The target is the ribonuclease VapC6 from Actinomycetes, or possibly one domain of it. The site is a stretch of helices and adjoining loops that mixes hydrophobic and charged side chains.

Target sequence: MAAATTTGTHRGLELRAAQRAVGSCEPQRAEFCRSARNADEFDQMSRMFGDVYPDVPVPKSVWRWIDSAQHRLARAGAVGALSVVDLLICDTAAARGLVVLHDDADYELAERHLPDIRVRRVVSADD

Starting antibody Fv, with heavy and light variable domains: VH: QVQLQQSGPRLVRPSQTLSLTCAISGDSVSSEDFVWSWIRQSPSRGLEWLGRTLYKSEWFDDYAVSVKSRITVNPDTSRNQFTLQLNSVTPEDTALYYCARMLRPSSEADDGGDYWGQGTLVTVSS VL: QSALTQPASVSGSPGQSITISCTGTSSDIGYYNSVSWYQQHPDKAPKVLLYEVSKRPSGVSSRFSGSKSGNTASLTISGLQAEDQADYHCSSYTSGMTYVFGGGTKLTVL

Here is the predicted structure of the unmutated complex.
């Protein structure tokens, strides 16, 4: 809960439940940084993640996992619920036994059909 | 305590379907922490995982590529058991068949030790 | 062939430590931390010694320990005893959401 809300990001990977530590992975950071309007803003946004959150590497065998996950979501009519970036985040969490921190009901729908992942919705402070 | 009790025929003719049952006591086949697998063992191939079923909000089945076109693993919650069906058997399917409870990979259960059935030697011959 | 490679046999004398390796692809063994090790005596079902790489179920001797580095897992048996003479198997959960086994290792206690 804690670190994800302080950065303004709605995605994270819970590294240690007892300490509520949060990490980030390259696909998540790349997706966030797409909102940069120029190179200076991009550098500031990139530096923010590097200074605050430990990196969680995406597994090398990610695409076999994603193929299986998308097939299961398709059987449930839910393949559109998660983007490829979301699937890369889920893959990274599954491989390392981590919880995906999110604020998107589509992750909860996806968890019902992907037995290999765990998700937790982070609560936003105010509207 | 958790126990897995196997039953089924020991002799099956080529081209027929091999059917085995694994009855569970001390746990539920619908427990979300575990997967329910069939494994076989032969002198030429050693231990070979065949497939599994598991329940997490719904039932999921996964099978080894080598048997995927011929295998079904079915849960039965009313009898608290799960079954193996392997279609179109040949003598190469002769093996010692085991059922097993295995920990689901993302489960947070503290005791993740496996439980195995006693084994059923199935011979496929004419 | 088996997805995970183990030596076909290893041997040791009572009191020694021995190590059995289990190697596969990043997809088969390098993706999850889900390696299990099984001991199997003749005419008996396999018995789990370790799960999740290094965790021991209740009742398993602390002489059995496990580790994994990259795509290779290891089972170490310290203080080797005559009763340890058996077949040893590794298994892993794969990124394809299936399980695979190693080919097995026959341990002889001299």
């Amino acid at each position: 809960m804690a670190a994800a809300t302080t950065t303004g990001t709605h995605r994270g990977l819970e590294l240690r439940a007892a300490q509520r530590a949060v990490g980030s992975c390259e696909p998540q950071r790349a997706e966030f940084c797409r909102s940069a309007r120029n190179a200076d803003e991009f550098d500031q946004m990139s530096r923010m993640f590097g200074d605050v959150y430990p990196d969680v590497p995406v597994p090398k065998s990610v695409w076999r996992w994603i193929d299986s996950a998308q097939h299961r979501l398709a059987r449930a009519g839910a393949v559109g619920a998660l983007s490829v970036v979301d699937l890369l985040i889920c893959d990274t969490a599954a491989a390392r036994g981590l919880v995906v921190l999110h604020d998107d009901a589509d992750y909860e729908l996806a968890e019902r059909h992907l037995p290999d992942i765990r998700v937790r919705r982070v609560v936003s402070a105010d509207d | 305590q958790v126990q897995l009790q196997q039953s089924g025929p020991r002799l099956v003719r080529p081209s027929q379907t091999l059917s085995l049952t694994c009855a569970i006591s001390g746990d539920s086949v619908s427990s979300e922490d575990f997967v329910w697998s069939w494994i076989r063992q032969s002198p030429s191939r050693g231990l070979e995982w065949l497939g599994r079923t598991l329940y997490k909000s719904e039932w999921f089945d996964d099978y080894a590529v080598s048997v995927k076109s011929r295998i079904t693993v079915n849960p039965d919650t009313s009898r608290n058991q799960f079954t193996l069906q392997l279609n179109s058997v040949t003598p190469e399917d002769t093996a010692l068949y085991y059922c097993a409870r295995m920990l689901r990979p993302s489960s947070e259960a503290d005791d993740g030790g496996d439980y195995w059935g006693q084994g059923t030697l199935v011979t496929v011959s004419s | 062939q088996s997805a995970l490679t183990q030596p076909a046999s290893v041997s040791g004398s009572p009191g020694q430590s021995i190590t059995i390796s289990c190697t596969g692809t990043s997809s088969d063994i390098g993706y999850y931390n889900s390696v299990s090790w099984y001991q199997q005596h003749p005419d008996k079902a396999p018995k789990v010694l370790l799960y999740e790489v290094s965790k021991r179920p209740s009742g398993v001797s602390s002489r059995f320990s496990g580790s994994k580095s990259g795509n290779t897992a290891s089972l170490t048996i310290s203080g080797l005893q005559a009763e340890d003479q058996a077949d040893y198997h590794c298994s892993s959960y794969t990124s394809g959401m299936t399980y695979v086994f190693g080919g097995g290792t026959k341990l002889t206690v001299l």

None of these binders has been made or tested, so every structure and every effect on binding is a prediction. Numbering runs sequentially along each chain rather than by an antibody scheme. Binder residues are marked heavy or light, and unmarked residues belong to the target. Each design is built on the best one so far, called the parent.

At the start, light Gly96 in CDR-L3 only grazes target Arg64 and Ser68. Can you say whether light Gly96→Arg raises predicted binding?

Result: It doesn't; it lowers it, and the parent stays. The variant has no reliable modelled placement on the target, so contacts cannot explain the drop.

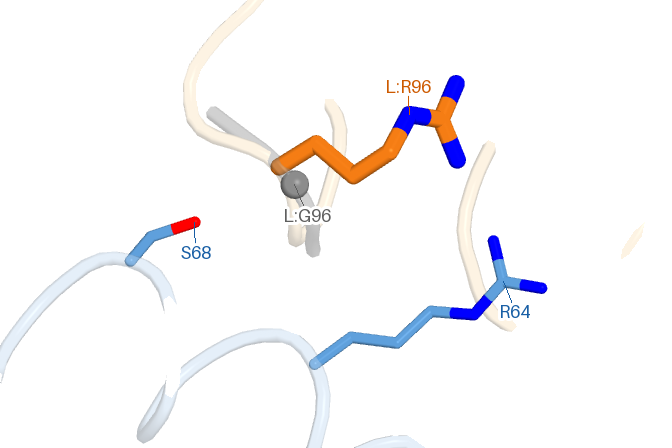
Light Gly96→Arg beside Arg64 and Ser68, with the old side chain gray, the new one orange and target residues blue. These views use one predicted model apiece and draw its polar contacts as dashes; the text goes by what most predictions agree on, which may be fewer bonds.

Heavy Arg52 in CDR-H2 sits close to target Arg72, another positive charge. Is the heavy Arg52→Pro variant predicted to be a stronger binder?

Result: No, it is expected to bind about as well, and the edit is not kept. Proline makes no steady target contact, while heavy Lys56 gains hydrogen bonds to the backbone of Leu114, Pro115 and Ile117. Relief from charge repulsion may be offset by the constraint proline puts on the binder's backbone.

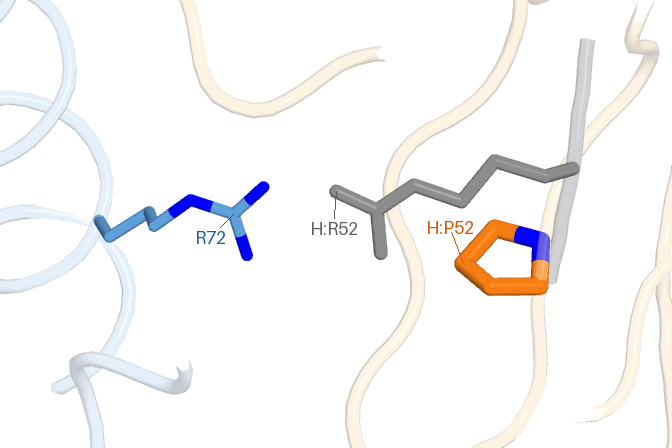
Heavy Arg52→Pro beside target Arg72.

The next design combines light Ser27→Glu, light Tyr31→Phe and light Gly96→Arg. In CDR-L1, the serine hydrogen-bonds to target Arg64, while the tyrosine lies against Pro59, Trp65, Asp91 and Ala95 and hydrogen-bonds to the side chain and backbone of Asp91. The glycine brushes Arg64 and Ser68. Do these edits compromise predicted binding relative to the parent?

Result: No, they improve it, and all three pass into the new parent. Light Glu27 forms a salt bridge with Arg64, while light Asp28 loses its own. Light Phe31 keeps the ring's packing without the hydrogen bonds, and light Arg96 rests against Arg64. Nearby, light Tyr32 and light Ser95 gain packing against Trp65. Since the arginine alone is unfavorable, the benefit probably comes from the CDR-L1 edits or from the combination.

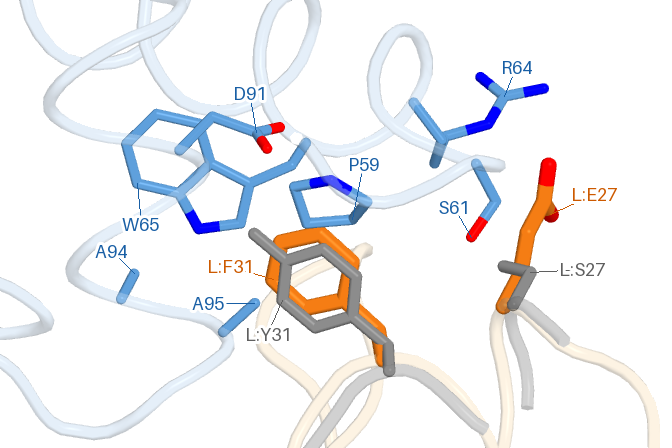
Light Tyr31→Phe and light Ser27→Glu with target Pro59, Arg64, Trp65, Asp91 and Ala95.

Light Asn33 in CDR-L1 scarcely reaches target Ala95, and light Ser95 in CDR-L3 leans on Trp65. Would you expect light Asn33→Tyr with light Ser95→Thr to raise binding?

Result: It doesn't; predicted binding falls sharply, and neither edit is kept. No dependable bound arrangement emerges. A bulky tyrosine may crowd the edge of the interface, though this design does not separate the two edits.

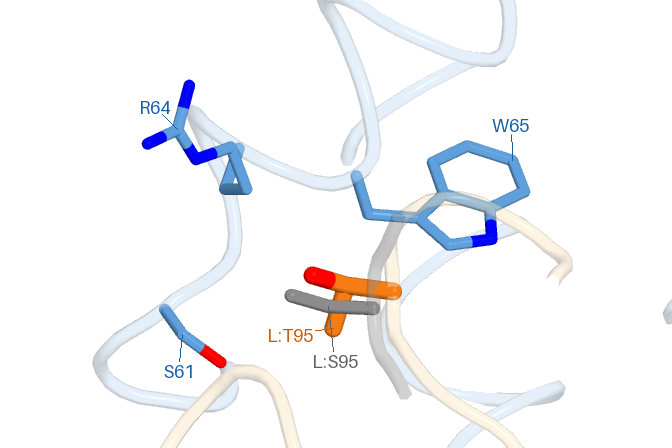
Light Ser95→Thr near target Ser61, Arg64 and Trp65.

Light Met97 in CDR-L3 stretches across target Trp65, Ser68, Ala69, Arg72 and Asp116. Is the light Met97→Gly variant a stronger binder in the prediction?

Result: No, it is predicted to be far weaker, with no clear docking position, and the parent stands. Glycine has no side chain to cover this patch, so the likely cost is lost hydrophobic packing, perhaps along with a floppier loop.

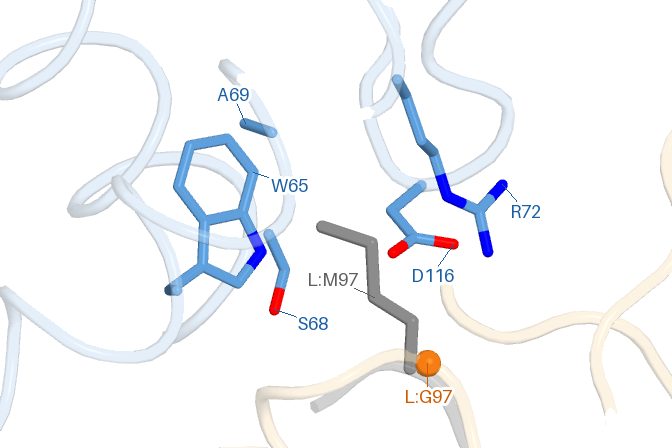
Light Met97→Gly, laid onto the parent's pose, with target Trp65, Ser68, Ala69, Arg72 and Asp116.

Now take heavy Phe60→Tyr, light Arg96→Asp and light Met97→Ala together. The phenylalanine, in CDR-H2, rests on target His113 and Pro115, the arginine on Arg64, and the methionine on the patch between Trp65 and Asp116. Does this set compromise computed binding?

Result: Yes, severely, and it is dropped. The model cannot place the variant with confidence. Alanine is probably too short to stand in for methionine, although the added hydroxyl and the reversed charge may also contribute.

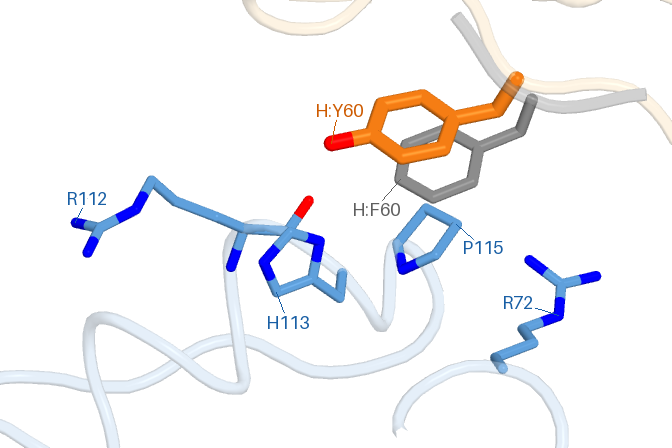
Heavy Phe60→Tyr, laid onto the parent's pose, with target Arg72, Arg112, His113 and Pro115.

Heavy Ser106 in CDR-H3 hydrogen-bonds to the backbone of target Pro115 and nestles against Asp116. Can you say whether heavy Ser106→Val raises modelled binding?

Result: It doesn't; it lowers it greatly, so serine stays. The bound geometry becomes uncertain. Valine has no hydroxyl to offer a backbone carbonyl, and its branched shape may fit poorly so close to the target loop.

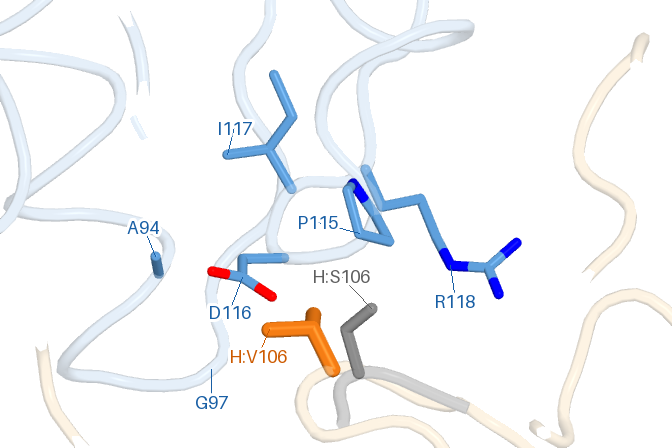
Heavy Ser106→Val among target Ala94, Pro115, Asp116, Ile117 and Arg118.

In the parent, heavy Lys56 touches target Pro115 and holds Glu111 through a salt bridge and a hydrogen bond to its backbone. Heavy Arg104 in CDR-H3 hydrogen-bonds to the Pro115 backbone, and light Met97 covers the Trp65 patch. Is a variant with heavy Lys56→Leu, heavy Arg104→Ile and light Met97→Thr a stronger binder?

Result: No, it is computed to be much weaker, lacks a settled pose and is set aside. Leucine and isoleucine cannot make those polar side-chain contacts, and threonine has less reach than methionine. Any of these losses could be responsible.

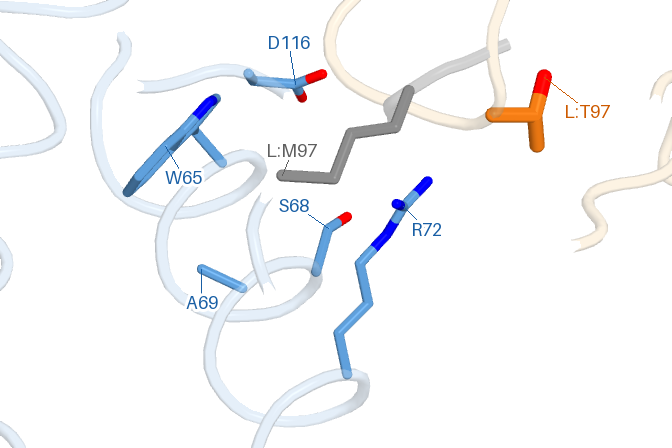
Light Met97→Thr, overlaid on the parent's pose, with target Trp65, Ser68, Ala69, Arg72 and Asp116.

Heavy Glu58 in CDR-H2 hydrogen-bonds to target His113. Light Phe31 sits among Pro59, Trp65, Asp91 and Ala95, and light Arg96 meets Arg64. Do heavy Glu58→Tyr, light Phe31→Ile and light Arg96→Ile together compromise predicted binding?

Result: Yes, by a wide margin, and the parent is unchanged. There is no trustworthy complex to inspect. Replacing a flat ring with a branched chain may spoil the fit beside Trp65, and His113 may miss its acidic partner, but no edit is tested alone.

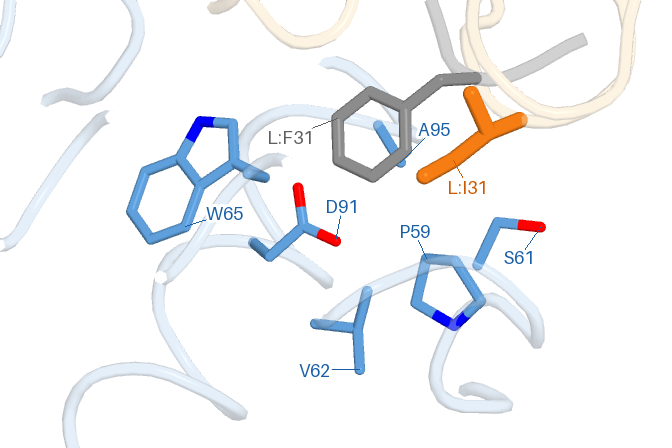
Light Phe31→Ile with target Pro59, Trp65, Asp91 and Ala95.

Consider light Phe31→Ser with light Ser95→Arg. Both old side chains contact target Trp65, and the ring also meets Pro59, Asp91 and Ala95. Would you say this pair raises binding?

Result: It doesn't; expected binding drops steeply, and both edits are discarded. The model finds no convincing way to dock the variant. Serine would leave much of the ring's space empty, while arginine would bring bulk and positive charge near Arg64, and either could hurt.

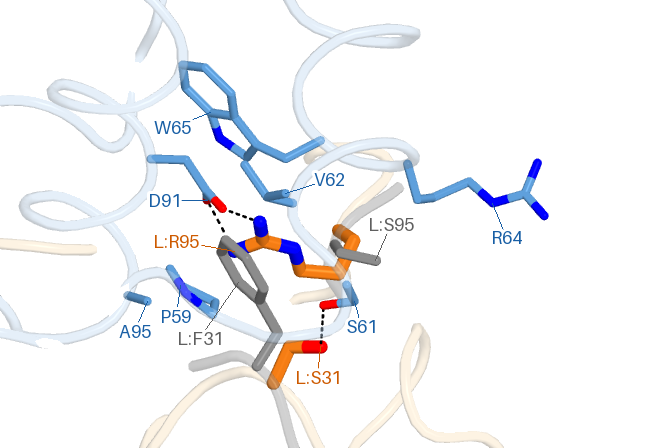
Light Ser95→Arg and light Phe31→Ser with target Pro59, Arg64, Trp65, Asp91 and Ala95.

Light Phe31→Tyr and light Arg96→Gly restore two starting residues, here alongside light Met97→Ser. The outgoing side chains contact the target around Pro59, Arg64 and Ala69, respectively. Is this variant predicted to bind more strongly?

Result: No, far more weakly, with no well-defined pose, and the parent holds. The two reversions may undo some of the earlier gain. A small polar serine also probably leaves the methionine's patch uncovered, much as glycine would.

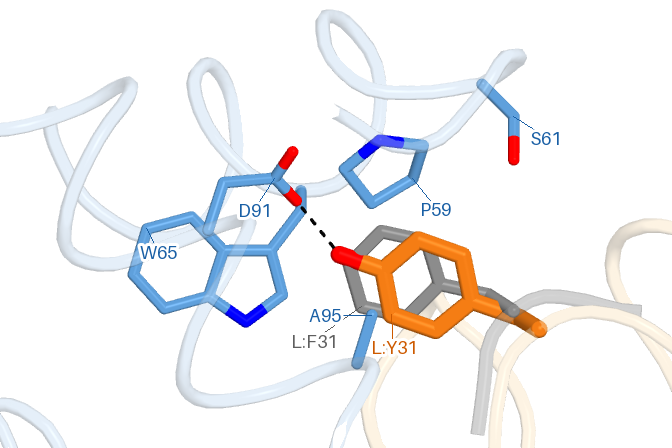
Light Phe31→Tyr with target Pro59, Ser61, Trp65, Asp91 and Ala95.

Light Tyr32 hydrogen-bonds to target Trp65 and Asp116 and presses against Trp65 and Ala94. Its neighbor, light Phe31, lies between Pro59, Trp65, Asp91 and Ala95. Does light Phe31→Leu with light Tyr32→His compromise modelled binding relative to the parent?

Result: Yes, heavily, so neither is carried forward. The variant's position on the target is unresolved. Histidine may be too short to bridge Trp65 and Asp116 as tyrosine does, and leucine, though hydrophobic, lacks a flat aromatic face.

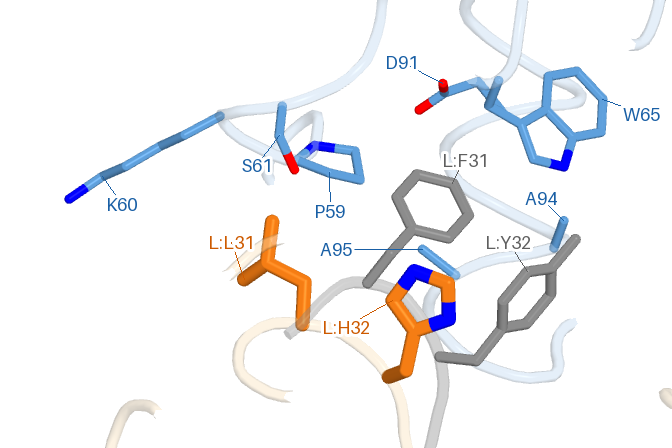
Light Phe31→Leu and light Tyr32→His, laid onto the parent's pose, with target Pro59, Trp65, Asp91, Ala94 and Ala95.

Another design joins heavy Glu58→Leu, light Phe31→Tyr and light Met97→His. The glutamate hydrogen-bonds to target His113, while the phenylalanine and methionine both contact Trp65 and its surroundings. Can you tell whether these edits raise predicted binding?

Result: They don't; they lower it greatly and are left behind. Without a reliable structure, the cause is open. Leucine cannot keep the bond to His113, and histidine may be too polar for the surface that methionine covers.

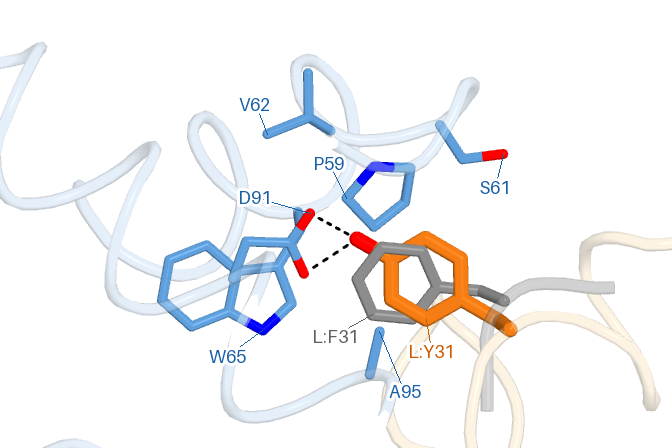
Light Phe31→Tyr near target Pro59, Val62, Trp65, Asp91 and Ala95.

Heavy Lys56 pairs with target Glu111 and touches Pro115, while heavy Ser106 bonds to the Pro115 backbone and contacts Asp116. Is the variant with heavy Lys56→Tyr and heavy Ser106→Ile a stronger binder?

Result: No, its computed binding is much weaker and its placement doubtful, so the parent remains. Isoleucine, like valine before it, puts a branched hydrocarbon where a hydroxyl was, which may be enough to explain the drop. Losing the lysine's charge could add to it.

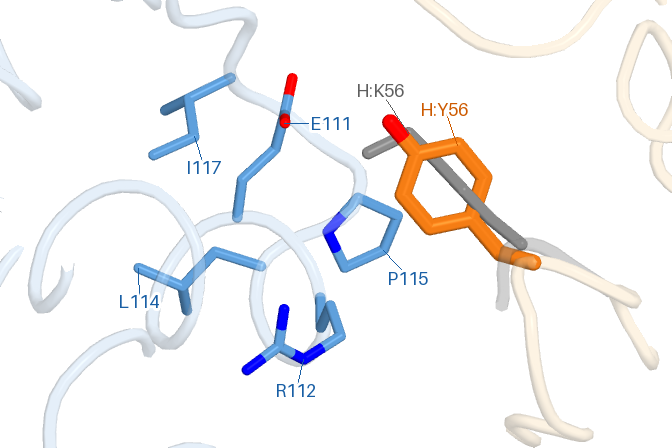
Heavy Lys56→Tyr, overlaid on the parent's pose, with target Glu111, Arg112, Leu114, Pro115 and Ile117.

In CDR-L3, light Ser95 touches target Trp65, and light Met97 spans Trp65, Ser68, Ala69, Arg72 and Asp116. Does light Ser95→Thr with light Met97→Phe compromise predicted binding?

Result: No, it improves it, and this design becomes the parent. Light Thr95 contacts both Arg64 and Trp65, and its backbone hydrogen-bonds to Ser68. Light Phe97 covers the same residues as methionine, plausibly with a broader, more rigid surface. Light Phe31 also reaches Ser61, while light Arg96 leaves Arg64. Neither edit can take sole credit, but the threonine's presence here suggests that light Asn33→Tyr is the likelier problem in the earlier pairing.

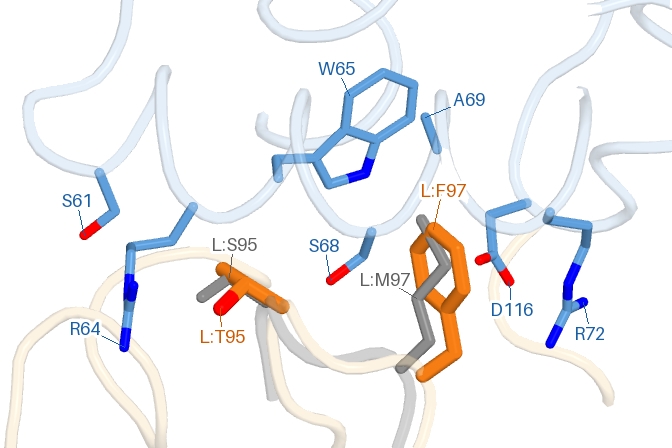
Light Met97→Phe and light Ser95→Thr with target Arg64, Trp65, Ser68, Ala69, Arg72 and Asp116.

Heavy Pro105 in CDR-H3 makes only glancing contact with target Asp116. Would you say heavy Pro105→Gln raises modelled binding?

Result: It does, and the edit joins the parent. Glutamine merely skims Ala94, Pro115 and Asp116. Elsewhere, the backbone of light Ser26 gains a hydrogen bond to Ser61, and heavy Lys56 loses one to the Ile117 backbone. These contacts do not clearly explain the gain. Removing proline may let the loop settle more comfortably.

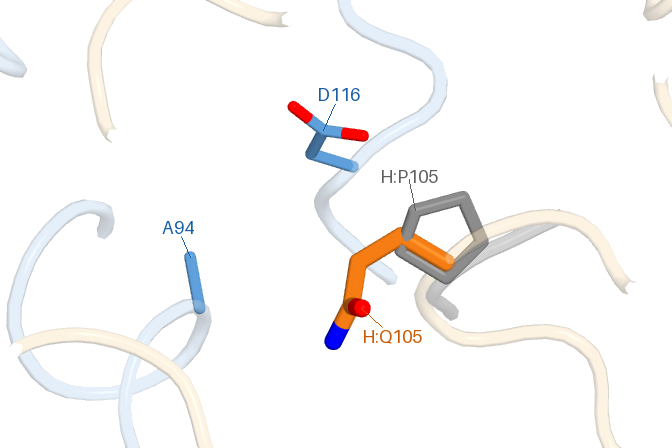
Heavy Pro105→Gln near target Ala94 and Asp116.

Light Phe97 now lies across target Trp65, Ser68, Ala69, Arg72 and Asp116. Is the light Phe97→Leu variant a stronger binder?

Result: No, it is predicted to be far weaker, and phenylalanine stays. The binder shifts, and leucine meets Val52, Tyr53 and Pro54 instead. Heavy Glu58 loses its bond to His113, heavy Ser106 its bond to Pro115, and heavy Leu54 its packing on that proline. Hydrophobicity alone seems insufficient here, perhaps because leucine has neither methionine's reach nor phenylalanine's breadth.

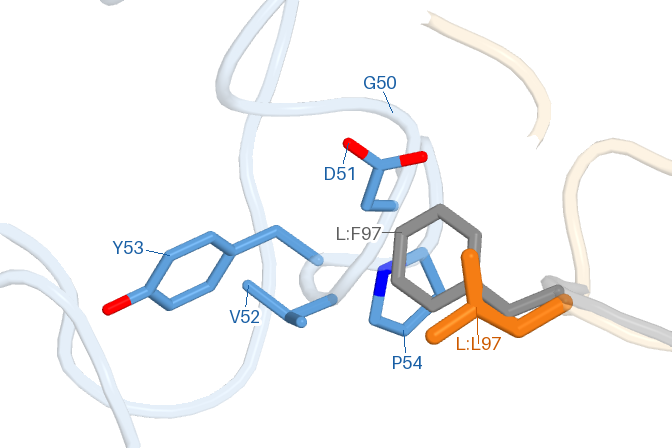
Light Phe97→Leu, with the parent laid onto the variant's pose, near target Gly50, Asp51, Val52, Tyr53 and Pro54.

The best design overall carries heavy Pro105→Gln and, in the light chain, Ser27→Glu, Tyr31→Phe, Ser95→Thr, Gly96→Arg and Met97→Phe. It is predicted to bind far better than the start, with moderate confidence in the modelled interface.

Final sequences: VH: QVQLQQSGPRLVRPSQTLSLTCAISGDSVSSEDFVWSWIRQSPSRGLEWLGRTLYKSEWFDDYAVSVKSRITVNPDTSRNQFTLQLNSVTPEDTALYYCARMLRQSSEADDGGDYWGQGTLVTVSS VL: QSALTQPASVSGSPGQSITISCTGTSEDIGFYNSVSWYQQHPDKAPKVLLYEVSKRPSGVSSRFSGSKSGNTASLTISGLQAEDQADYHCSSYTTRFTYVFGGGTKLTVL

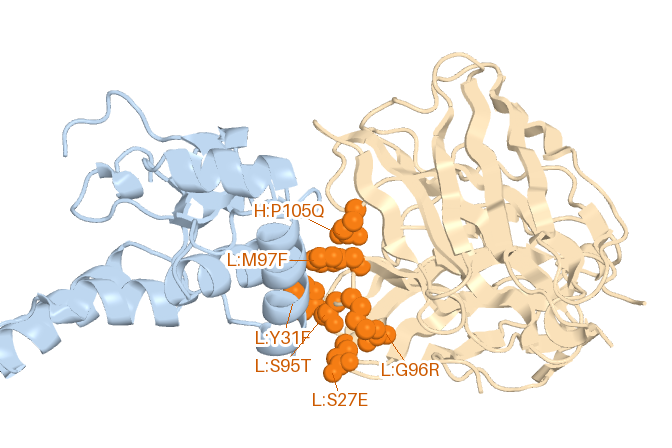
The whole final complex, with the target pale blue, the binder pale orange and side chains that differ from the start as orange spheres.

For this target, the predictions favor aromatic packing around Trp65. Light position 97 does best with phenylalanine, tested alongside light Thr95, and also accepts methionine. Light Phe31 covers the surface by Pro59 and Ala95, while light Tyr32 and light Tyr93 hydrogen-bond to Asp116. Acidic residues meet the surrounding arginines: light Glu27 pairs with Arg64, heavy Asp62 with Arg72 and heavy Glu108 with Arg118, though no design isolates these salt bridges.

Around Pro115, the predictions favor hydrogen-bond donors for the target backbone, supplied by heavy Arg104 and the small heavy Ser106, with glutamine preferred to proline between them. Heavy Leu54, heavy Lys56 and heavy Phe60 pack against Pro115, and heavy Glu58 bonds to His113.

The clearest things to avoid are glycine or leucine at light 97 and a branched hydrophobic residue at heavy 106. Other small or polar residues at light 97, and nonaromatic ones at light 31, also look unfavorable in the predictions, although that evidence comes only from combined edits.